# Reshaping an antibody interface with FrhD

The surface that this antibody Fv covered on coenzyme F420 hydrogenase subunit delta (FrhD) of *Methanocaldococcus jannaschii* consisted mostly of loops, with short stretches of helix and strand. It mixed acidic side chains with aromatic and aliphatic ones.

Target sequence: MNETMKAEIESQDDELFDLTPSYLKKEIMVLACGNILFADDGFSVHVIEKLNKILTDKEKQKIALVDAGAGAPQQVLTLIDENSKTKKIIVVDVIDWGIKPGEIKIIEKDELPNPKYHRLDSHDWPLAPLLREVAEKYNIEVKVVGCQAKYISEPDVYIGLSEEVEKAVDKAVEIILRELRGD

Starting antibody: VH: QVQLVQSGAEVKKPGASVKVSCKASGYTFTYYYMHWVRQAPGQGLEWMGDIYPRSGGTKYDEKFQGRVTMTRDTSISTAYMELSRLRSDDTAVYYCARGYRRLWSGYMDVWGQGTTVTVSS VL: DIQMTQSPSFLSASVGDRVTITCRASQGISSYLAWYQQKPEKAPKRLIYAASSLQSGVPSRFSGSGSGTEFTLTISSLQPEDFATYYCQQWNDYPYTFGQGTKLEIK

A model of the two together, with the target as the first chain:
């Protein structure tokens, strides 16, 4: 088999075995962290649900809305590699910063922990240092949109946001849309 | 209500091992880091390591590497810390402490009541 | 390892006094510093995370400030229940480390 035939066969095999998650084929990721079953912990899910209704089909070709849940957002980040198309990550979550419920705080990449010994192939690292390390290695822009929770019902199931956090959903959507659309 | 309840006091001889348990309730055990911190009598706080219960992955301070093992049983929402080859200077109160949510997991927002381990000959 | 140094190690003060405790990191930790309060025979109790973020339920007389390597905890008007040992803790990088503590005693 000559080298030309080998190259053609390897190219076809690469296409057949492309297991890259679809969200890594898009330039922008909106990563929702939290669980809709636990009251205000569902804030981020409500944000991406509204974004899903508002974004055009053309915009959705560039923007992945990812529901990572409460327990495994690290797994989403550990799949990023040099072949991923990701250029920007917006993390959406609730916070406990001691500010008024429903108030939004923005955390930039350089405000995240800067670990010296973390390795990108370790999925056991804390989310914040992992996010920064992945972003720096692959030159990805990062913004965290955090909403001060009022009430998280965990472990009891309660579907629904507090009044203050529900109002913050529209505010967060507006902030994120400006970021996504370059305003 | 978030609660961490630790096993009772232990008295050990040098060279023995101790295993302290920490039972969690009031939250989803697998979503939060669990830290172990000790405090010798009259001394400050000393971080020993942590575990992520979802994966079982651990990180230890080098000072305890080779002597400490942190584990968990997710079916009963319980974390464990085992310290081997005990010395008299391992006499301390041992705390479990829950790491805060997601981006803030290195901050410890709920602490267990502590377990006194006395190592004496 | 990032070393945390508190100053002073001991502080004697009266009810109503303004108290300031400082914490210095051996290298930059951004705002990833927590403050804890510990009373005798008790587990530590959360006060402040992320340098200046007051935990819910903590009295407003407590405040934190600083970033990088220099941090302060301030109690604006000391109350009887505030006599305790205070610890700073960095959580920027493993291993996580605590200051040696500041014992606040009644004068």
């Amino acid at each position: 088999m000559n080298e030309t035939m080998k190259a053609e066969i390897e190219s076809q095999d690469d296409e057949l075995f492309d297991l890259t998650p679809s969200y890594l084929k898009k330039e922008i990721m909106v990563l929702a962290c939290g669980n809709i079953l636990f009251a205000d912990d569902g804030f981020s899910v409500h944000v991406i649900e509204k974004l899903n209704k508002i974004l055009t089909d053309k915009e959705k070709q560039k923007i992945a809305l990812v529901d990572a849940g409460a327990g495994a957002p690290q797994q989403v980040l550990t799949l990023i590699d040099e072949n991923s198309k990701t250029k920007k990550i917006i993390v959406v979550d609730v916070i406990d910063w001691g500010i008024k419920p429903g108030e939004i705080k923005i955390i930039e990449k350089d405000e995240l922990p800067n670990p010296k010994y973390h390795r990108l192939d370790s999925h056991d690292w804390p989310l914040a240092p992992l996010l920064r390390e992945v972003a720096e290695k692959y030159n990805i822009e990062v913004k965290v949109v955090g909403c001060q929770a009022k009430y998280i019902s965990e472990p009891d199931v309660y579907i629904g946001l507090s009044e203050e956090v529900e109002k913050a959903v529209d505010k967060a959507v507006e902030i994120i849309l400006r970021e996504l659309r370059g305003d | 209500q978030v609660q961490l309840v630790q096993s009772g006091a232990e008295v050990k001889k040098p060279g023995a091992s101790v295993k302290v348990s920490c039972k969690a309730s009031g939250y989803t055990f697998t979503y939060y880091y669990m830290h172990w911190v000790r405090q010798a009598p009259g001394q400050g706080l000393e971080w020993m390591g942590d575990i992520y219960p979802r994966s079982g992955g651990t990180k230890y301070d080098e000072k305890f590497q080779g002597r400490v093992t942190m584990t968990r049983d997710t079916s009963i929402s319980t974390a464990y810390m085992e310290l081997s080859r005990l010395r008299s200077d391992d006499t301390a109160v041992y705390y479990c402490a829950r790491g805060y949510r997601r981006l803030w997991s290195g901050y410890m927002d709920v602490w267990g009541q502590g377990t006194t381990v006395t190592v004496s000959s | 390892d990032i070393q945390m140094t508190q100053s002073p190690s001991f502080l004697s003060a009266s009810v109503g006094d303004r108290v300031t405790i400082t914490c210095r990191a051996s290298q930059g930790i951004s705002s990833y510093l927590a403050w804890y309060q510990q009373k005798p025979e008790k587990a530590p109790k959360r006060l402040i995370y992320a340098a200046s973020s007051l935990q819910s339920g903590v009295p407003s007389r407590f405040s934190g400030s600083g970033s990088g390597t220099e941090f302060t905890l301030t109690i604006s008007s000391l109350q009887p229940e505030d006599f305790a040992t205070y610890y700073c803790q960095q959580w920027n990088d493993y291993p996580y480390t605590f200051g040696q503590g500041t014992k606040l005693e009644i004068k």

All structures and effects on binding were computed rather than measured, and are at best plausible estimates. HC and LC mark the antibody's heavy and light chains, and unmarked residues belong to the target. Numbering is sequential along each chain.

## Round 1: histidine in place of HC Tyr27, isoleucine in place of HC Trp104

HC Tyr27 lay against Glu154, and HC Trp104 against Trp97 and Ile107. Introducing both mutations was predicted to lower binding, so the starting design remained the running best. The isoleucine kept the tryptophan's partners and added Ile95, but the histidine only grazed Glu154, and HC Thr28 lost a hydrogen bond there. A looser hold on Glu154 may have contributed.

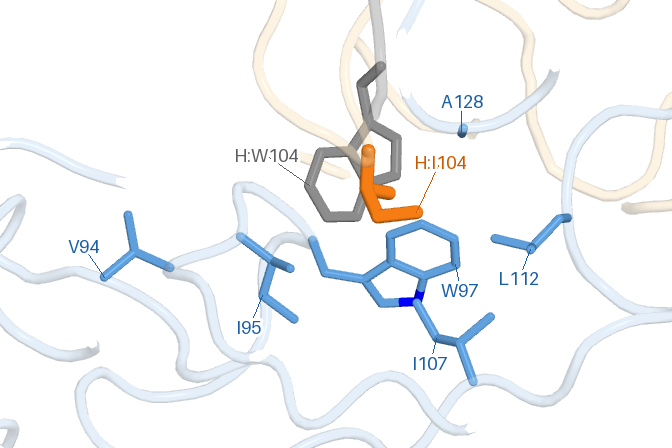
Isoleucine (orange) in place of HC Trp104 (gray), with target residues including Ile95, Trp97 and Ile107 in blue. Only one of the repeated predictions is pictured each time, with dashes for its possible hydrogen bonds; some don't hold up in repeat predictions, and the text doesn't count them.

## Round 2: valine in place of HC Gly26, phenylalanine in place of LC Ser53

HC Gly26 brushed Glu154 and Pro155, while LC Ser53 rested on Trp97. Predicted affinity turned out essentially unchanged, and neither mutation was kept. The valine stayed peripheral, whereas the phenylalanine also reached Ile99 and Lys105. HC Tyr31 left Ala70 and Gly71, perhaps offsetting that gain.

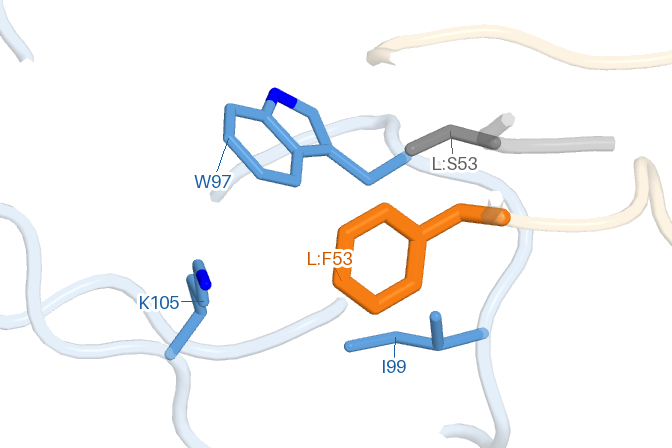
Phenylalanine in place of LC Ser53, with target Trp97, Ile99 and Lys105.

## Round 3: asparagine in place of HC Lys59, aspartate in place of LC Gly28

HC Lys59 leaned on Trp125, and LC Gly28 had no stable target contact. Relative to the running best, modelled affinity was raised, and both mutations were carried forward. The asparagine hydrogen-bonded to Ser122, while the aspartate found no partner. A neutral amide may suit this loop, although the two contributions could not be separated.

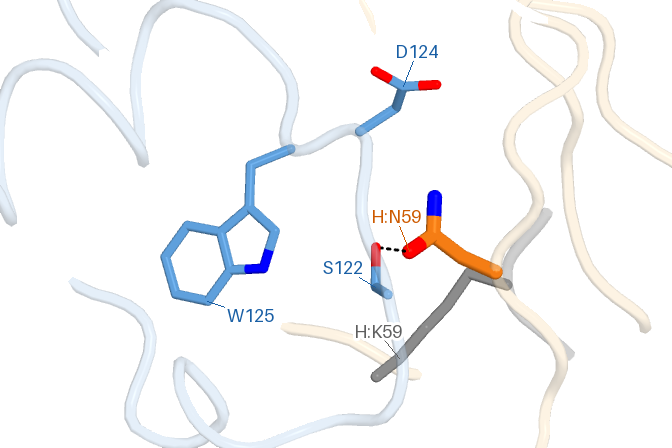
Asparagine in place of HC Lys59, with target Ser122, Asp124 and Trp125.

## Round 4: phenylalanine in place of HC Leu103, glycine in place of LC Asp28

HC Leu103 sat among Leu127, Ala128 and Val144; LC Asp28 made no lasting contact. With both mutations in place, the binder was predicted to underperform the running best and was discarded. The phenylalanine added Leu112, Leu131 and a backbone hydrogen bond to Ala128, so its contacts did not explain the decline. Crowding or loss of the aspartate could have mattered.

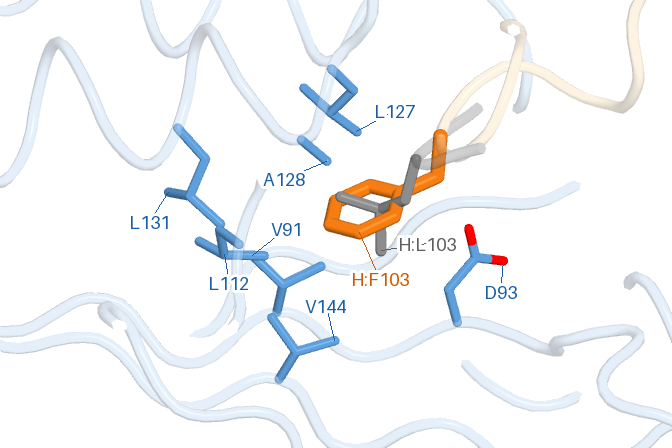
Phenylalanine in place of HC Leu103, with target Leu112, Leu127, Leu131 and Val144.

## Round 5: isoleucine in place of HC Thr28, tyrosine in place of HC Arg101

HC Thr28 hydrogen-bonded to Glu154, and HC Arg101 formed a salt bridge with Asp41. The takeaway was that predicted binding held steady, and the pair was dropped. In a shifted pose, the isoleucine touched Phe38, Glu154 and Pro155, while the tyrosine met Pro73 and hydrogen-bonded to Gln74 and the Gly71 backbone. These contacts possibly compensated for the lost salt bridge.

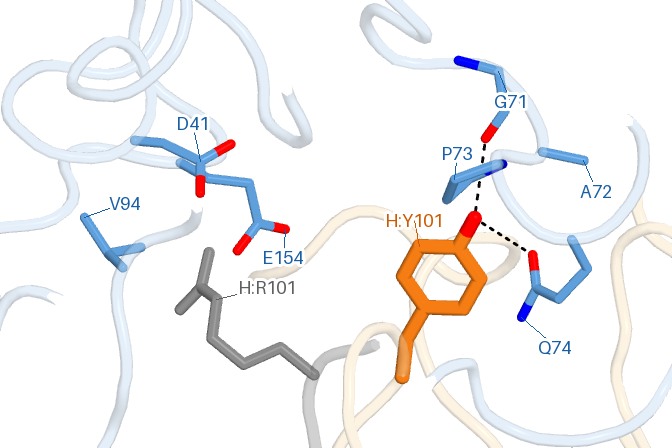
Tyrosine in place of HC Arg101, with target Asp41, Gly71, Pro73 and Gln74.

## Round 6: isoleucine in place of HC Thr28, threonine in place of LC Asp93

HC Thr28 held Glu154, while LC Asp93 touched Pro115 and bonded to the backbone of Lys116 and Tyr117. Introducing these mutations was predicted to raise binding, and both were kept. The isoleucine gained Phe38 while preserving its backbone hydrogen bond to Glu154. The threonine bonded to the Asn114 backbone and lay against Tyr117 and His118. Added nonpolar contact at either site may have helped.

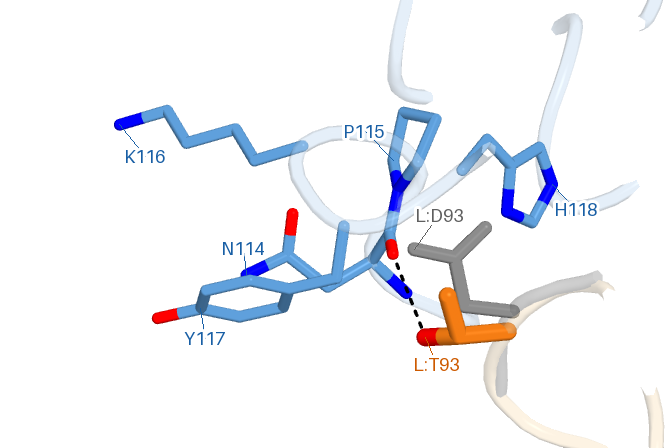
Threonine in place of LC Asp93, with target Asn114 through His118.

## Round 7: threonine in place of HC Ile28, glycine in place of LC Asp28

HC Ile28 contacted Phe38 and Glu154, whereas LC Asp28 still lacked a partner. Computed affinity following these reversions turned out lower, and they were rejected. The threonine hydrogen-bonded to Glu154 but missed Phe38, the glycine made no stable contact, and HC Arg101 lost Asp41. Phe38 packing plausibly mattered, though removing the aspartate again confounded the comparison.

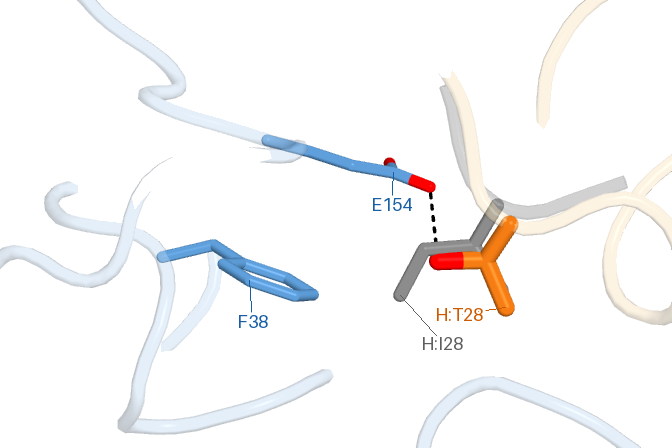
Threonine in place of HC Ile28, with target Phe38 and Glu154.

## Round 8: tyrosine in place of HC Thr58

HC Thr58 had no consistent contact with the target. Relative to the running best, predicted affinity was slightly raised, and the mutation was retained. The ring reached Asp121 and HC Ser105 gained Pro126, but LC Thr93 left Tyr117 and His118. That trade may explain the small margin.

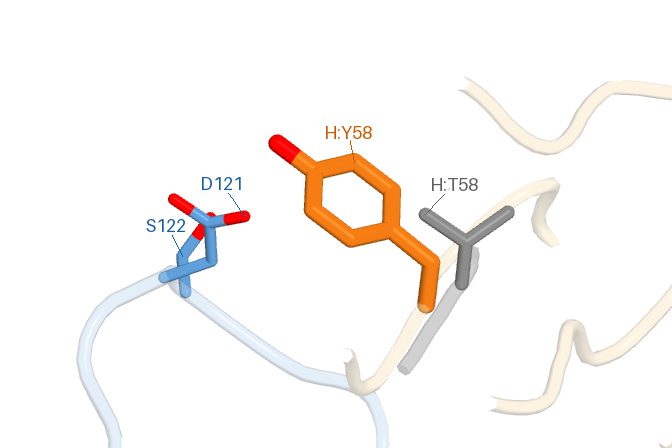
Tyrosine in place of HC Thr58, with target Asp121 and Ser122.

## Round 9: tyrosines in place of HC Arg101 and HC Val110

HC Arg101 now paired with Asp41 and Glu154 and touched Ile152; HC Val110 had no steady partner. With both tyrosines in place, the binder roughly matched the running best in predicted affinity and was not adopted. HC Tyr101 lay along Val94, Ile95 and Asp96, bonding to their backbone, while HC Tyr110 remained unengaged. Hydrogen bonds and packing again seemed able to replace charge pairing.

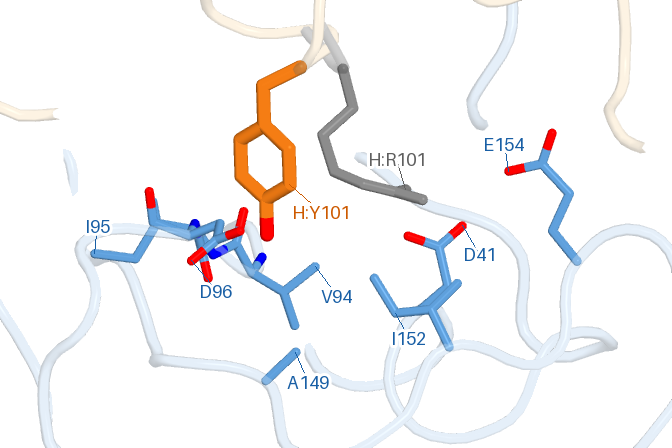
Tyrosine in place of HC Arg101, with target Asp41, Val94, Ile95, Asp96 and Glu154.

## Round 10: serine in place of HC Tyr31, glycine in place of HC Tyr32, histidine in place of LC Tyr32

HC Tyr31 engaged Asn35, Ala70 and Gly71, HC Tyr32 held Glu154, and LC Tyr32 covered Glu111 through Pro113. The upshot was that predicted binding deteriorated sharply, and the running best stood. The variant could not be placed reliably on the target. Each tyrosine had supplied both packing and a hydrogen bond, so their joint removal probably cost too much support.

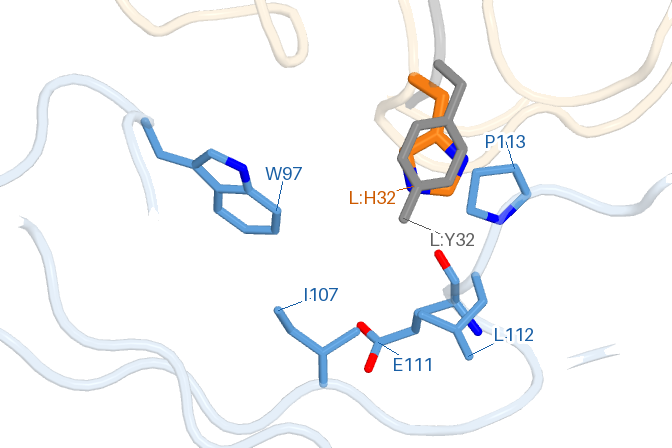
Histidine in place of LC Tyr32, with target Glu111, Leu112 and Pro113.

## Round 11: asparagine in place of HC Tyr52, threonine in place of HC Tyr58, tyrosine in place of HC Val110

HC Tyr52 contacted Gly71 and Ala72, HC Tyr58 touched Asp121, and HC Val110 lacked a partner. Introducing all three mutations was predicted to leave binding about intact, and none was kept. The asparagine hydrogen-bonded to Asp124, the threonine skimmed Ser122, and the new tyrosine made no stable contact. Gaining Asp124 may have balanced the lost ring contacts.

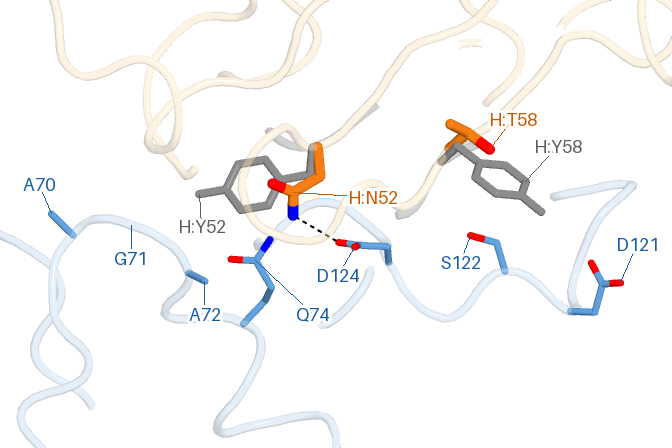
Asparagine in place of HC Tyr52 and threonine in place of HC Tyr58, with target Gly71, Asp121, Ser122 and Asp124.

## Round 12: tryptophan in place of HC Tyr33, asparagine in place of HC Tyr52, phenylalanine in place of HC Met108

HC Tyr33 bonded to the backbone of Asp124 and Trp125 and touched Pro126. HC Tyr52 met Gly71 and Ala72, and HC Met108 had no lasting contact. With these mutations in place, the binder was predicted to outperform the running best slightly, and replaced it. The tryptophan spanned Asp124 through Pro126, the asparagine bonded to Asp124, and the phenylalanine found no target partner. A broad ring beside a small polar residue may fit this loop, though no mutation was tested alone.

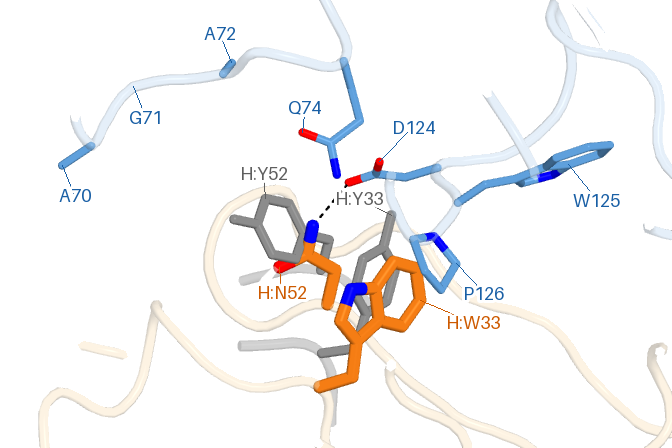
Tryptophan in place of HC Tyr33 and asparagine in place of HC Tyr52, with target Gly71, Asp124, Trp125 and Pro126.

## Round 13: threonine in place of LC Tyr49, tryptophan in place of LC Tyr94

The framework residue LC Tyr49 covered Asp96 through Gly98, hydrogen-bonding at both ends, while LC Tyr94 touched His118 and Pro126. Modelled affinity turned out lower, and both mutations were discarded. The tryptophan reached Pro115, Arg119, Trp125 and Pro126, but the threonine scarcely met Asp96. Uncovering that loop was a plausible cause.

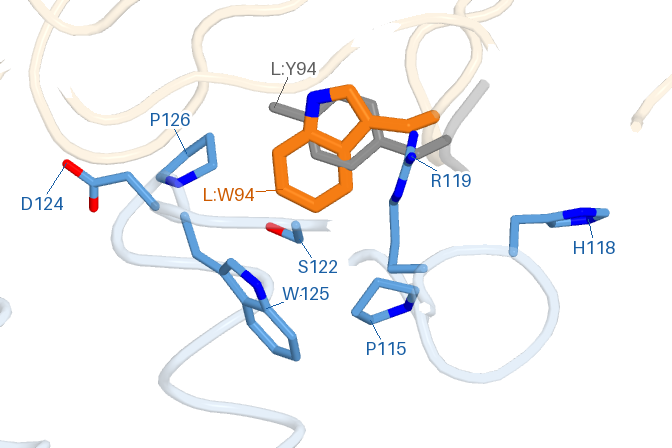
Tryptophan in place of LC Tyr94, with target Pro115, Arg119, Trp125 and Pro126.

## Round 14: tyrosine in place of HC Trp104, histidine in place of LC Tyr49

HC Trp104 lay among Ile95, Trp97, Ile107 and Pro113, and LC Tyr49 spanned Asp96 through Gly98. Expected affinity was neither clearly raised nor lowered, so the running best stayed. The tyrosine contacted Trp97, Pro113 and Ala128, while the histidine rested on Asp96 and bonded to its backbone. Keeping rings at both sites may have preserved enough packing.

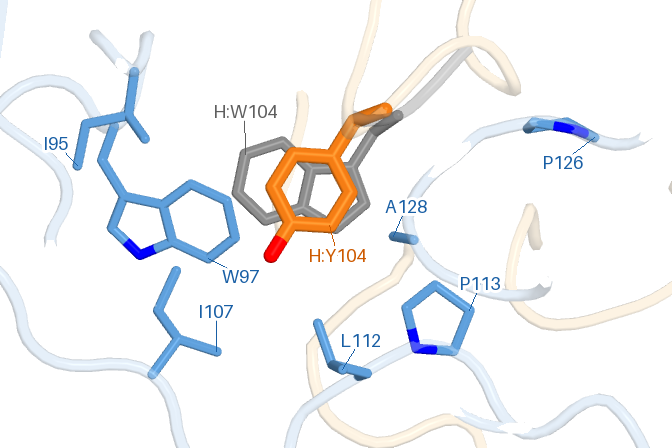
Tyrosine in place of HC Trp104, with target Trp97, Pro113 and Ala128.

## The final design and the target's preferences

The best design came from round 12 and was predicted to bind far better than the starting antibody, with a confidently modelled interface. It carried HC Ile28, HC Trp33, HC Asn52, HC Tyr58, HC Asn59, HC Phe108, LC Asp28 and LC Thr93.

Final antibody: VH: QVQLVQSGAEVKKPGASVKVSCKASGYIFTYYWMHWVRQAPGQGLEWMGDINPRSGGYNYDEKFQGRVTMTRDTSISTAYMELSRLRSDDTAVYYCARGYRRLWSGYFDVWGQGTTVTVSS VL: DIQMTQSPSFLSASVGDRVTITCRASQDISSYLAWYQQKPEKAPKRLIYAASSLQSGVPSRFSGSGSGTEFTLTISSLQPEDFATYYCQQWNTYPYTFGQGTKLEIK

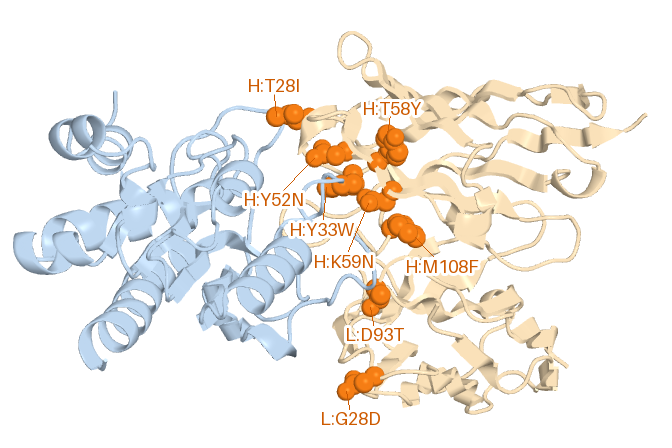
The final complex, with the target pale blue, the binder pale orange and the mutated side chains as orange spheres.

The predictions favored a third HC binding loop that matched both sides of the target's chemistry. HC Arg101 and HC Arg102 met the carboxylates of Asp41, Asp93 and Glu154, although the former tolerated tyrosine. Aliphatic HC Leu103 lay against Leu127, and aromatic HC Trp104 against Trp97.

Around this core, the favored designs placed a branched hydrophobic residue at HC 28 beside Phe38, a broad ring at HC 33, and small hydrogen-bonding residues at HC 52 and HC 59 near Asp124 and at LC 93 near Asn114. They kept tyrosines at HC 31, HC 32 and LC 32, and a ring at LC 49.

The predictions argued most strongly against removing those three tyrosines together. They also disfavored combinations containing nonaromatic residues at HC 104 or LC 49, phenylalanine at HC 103, or glycine in place of LC Asp28, though none of these mutations was isolated.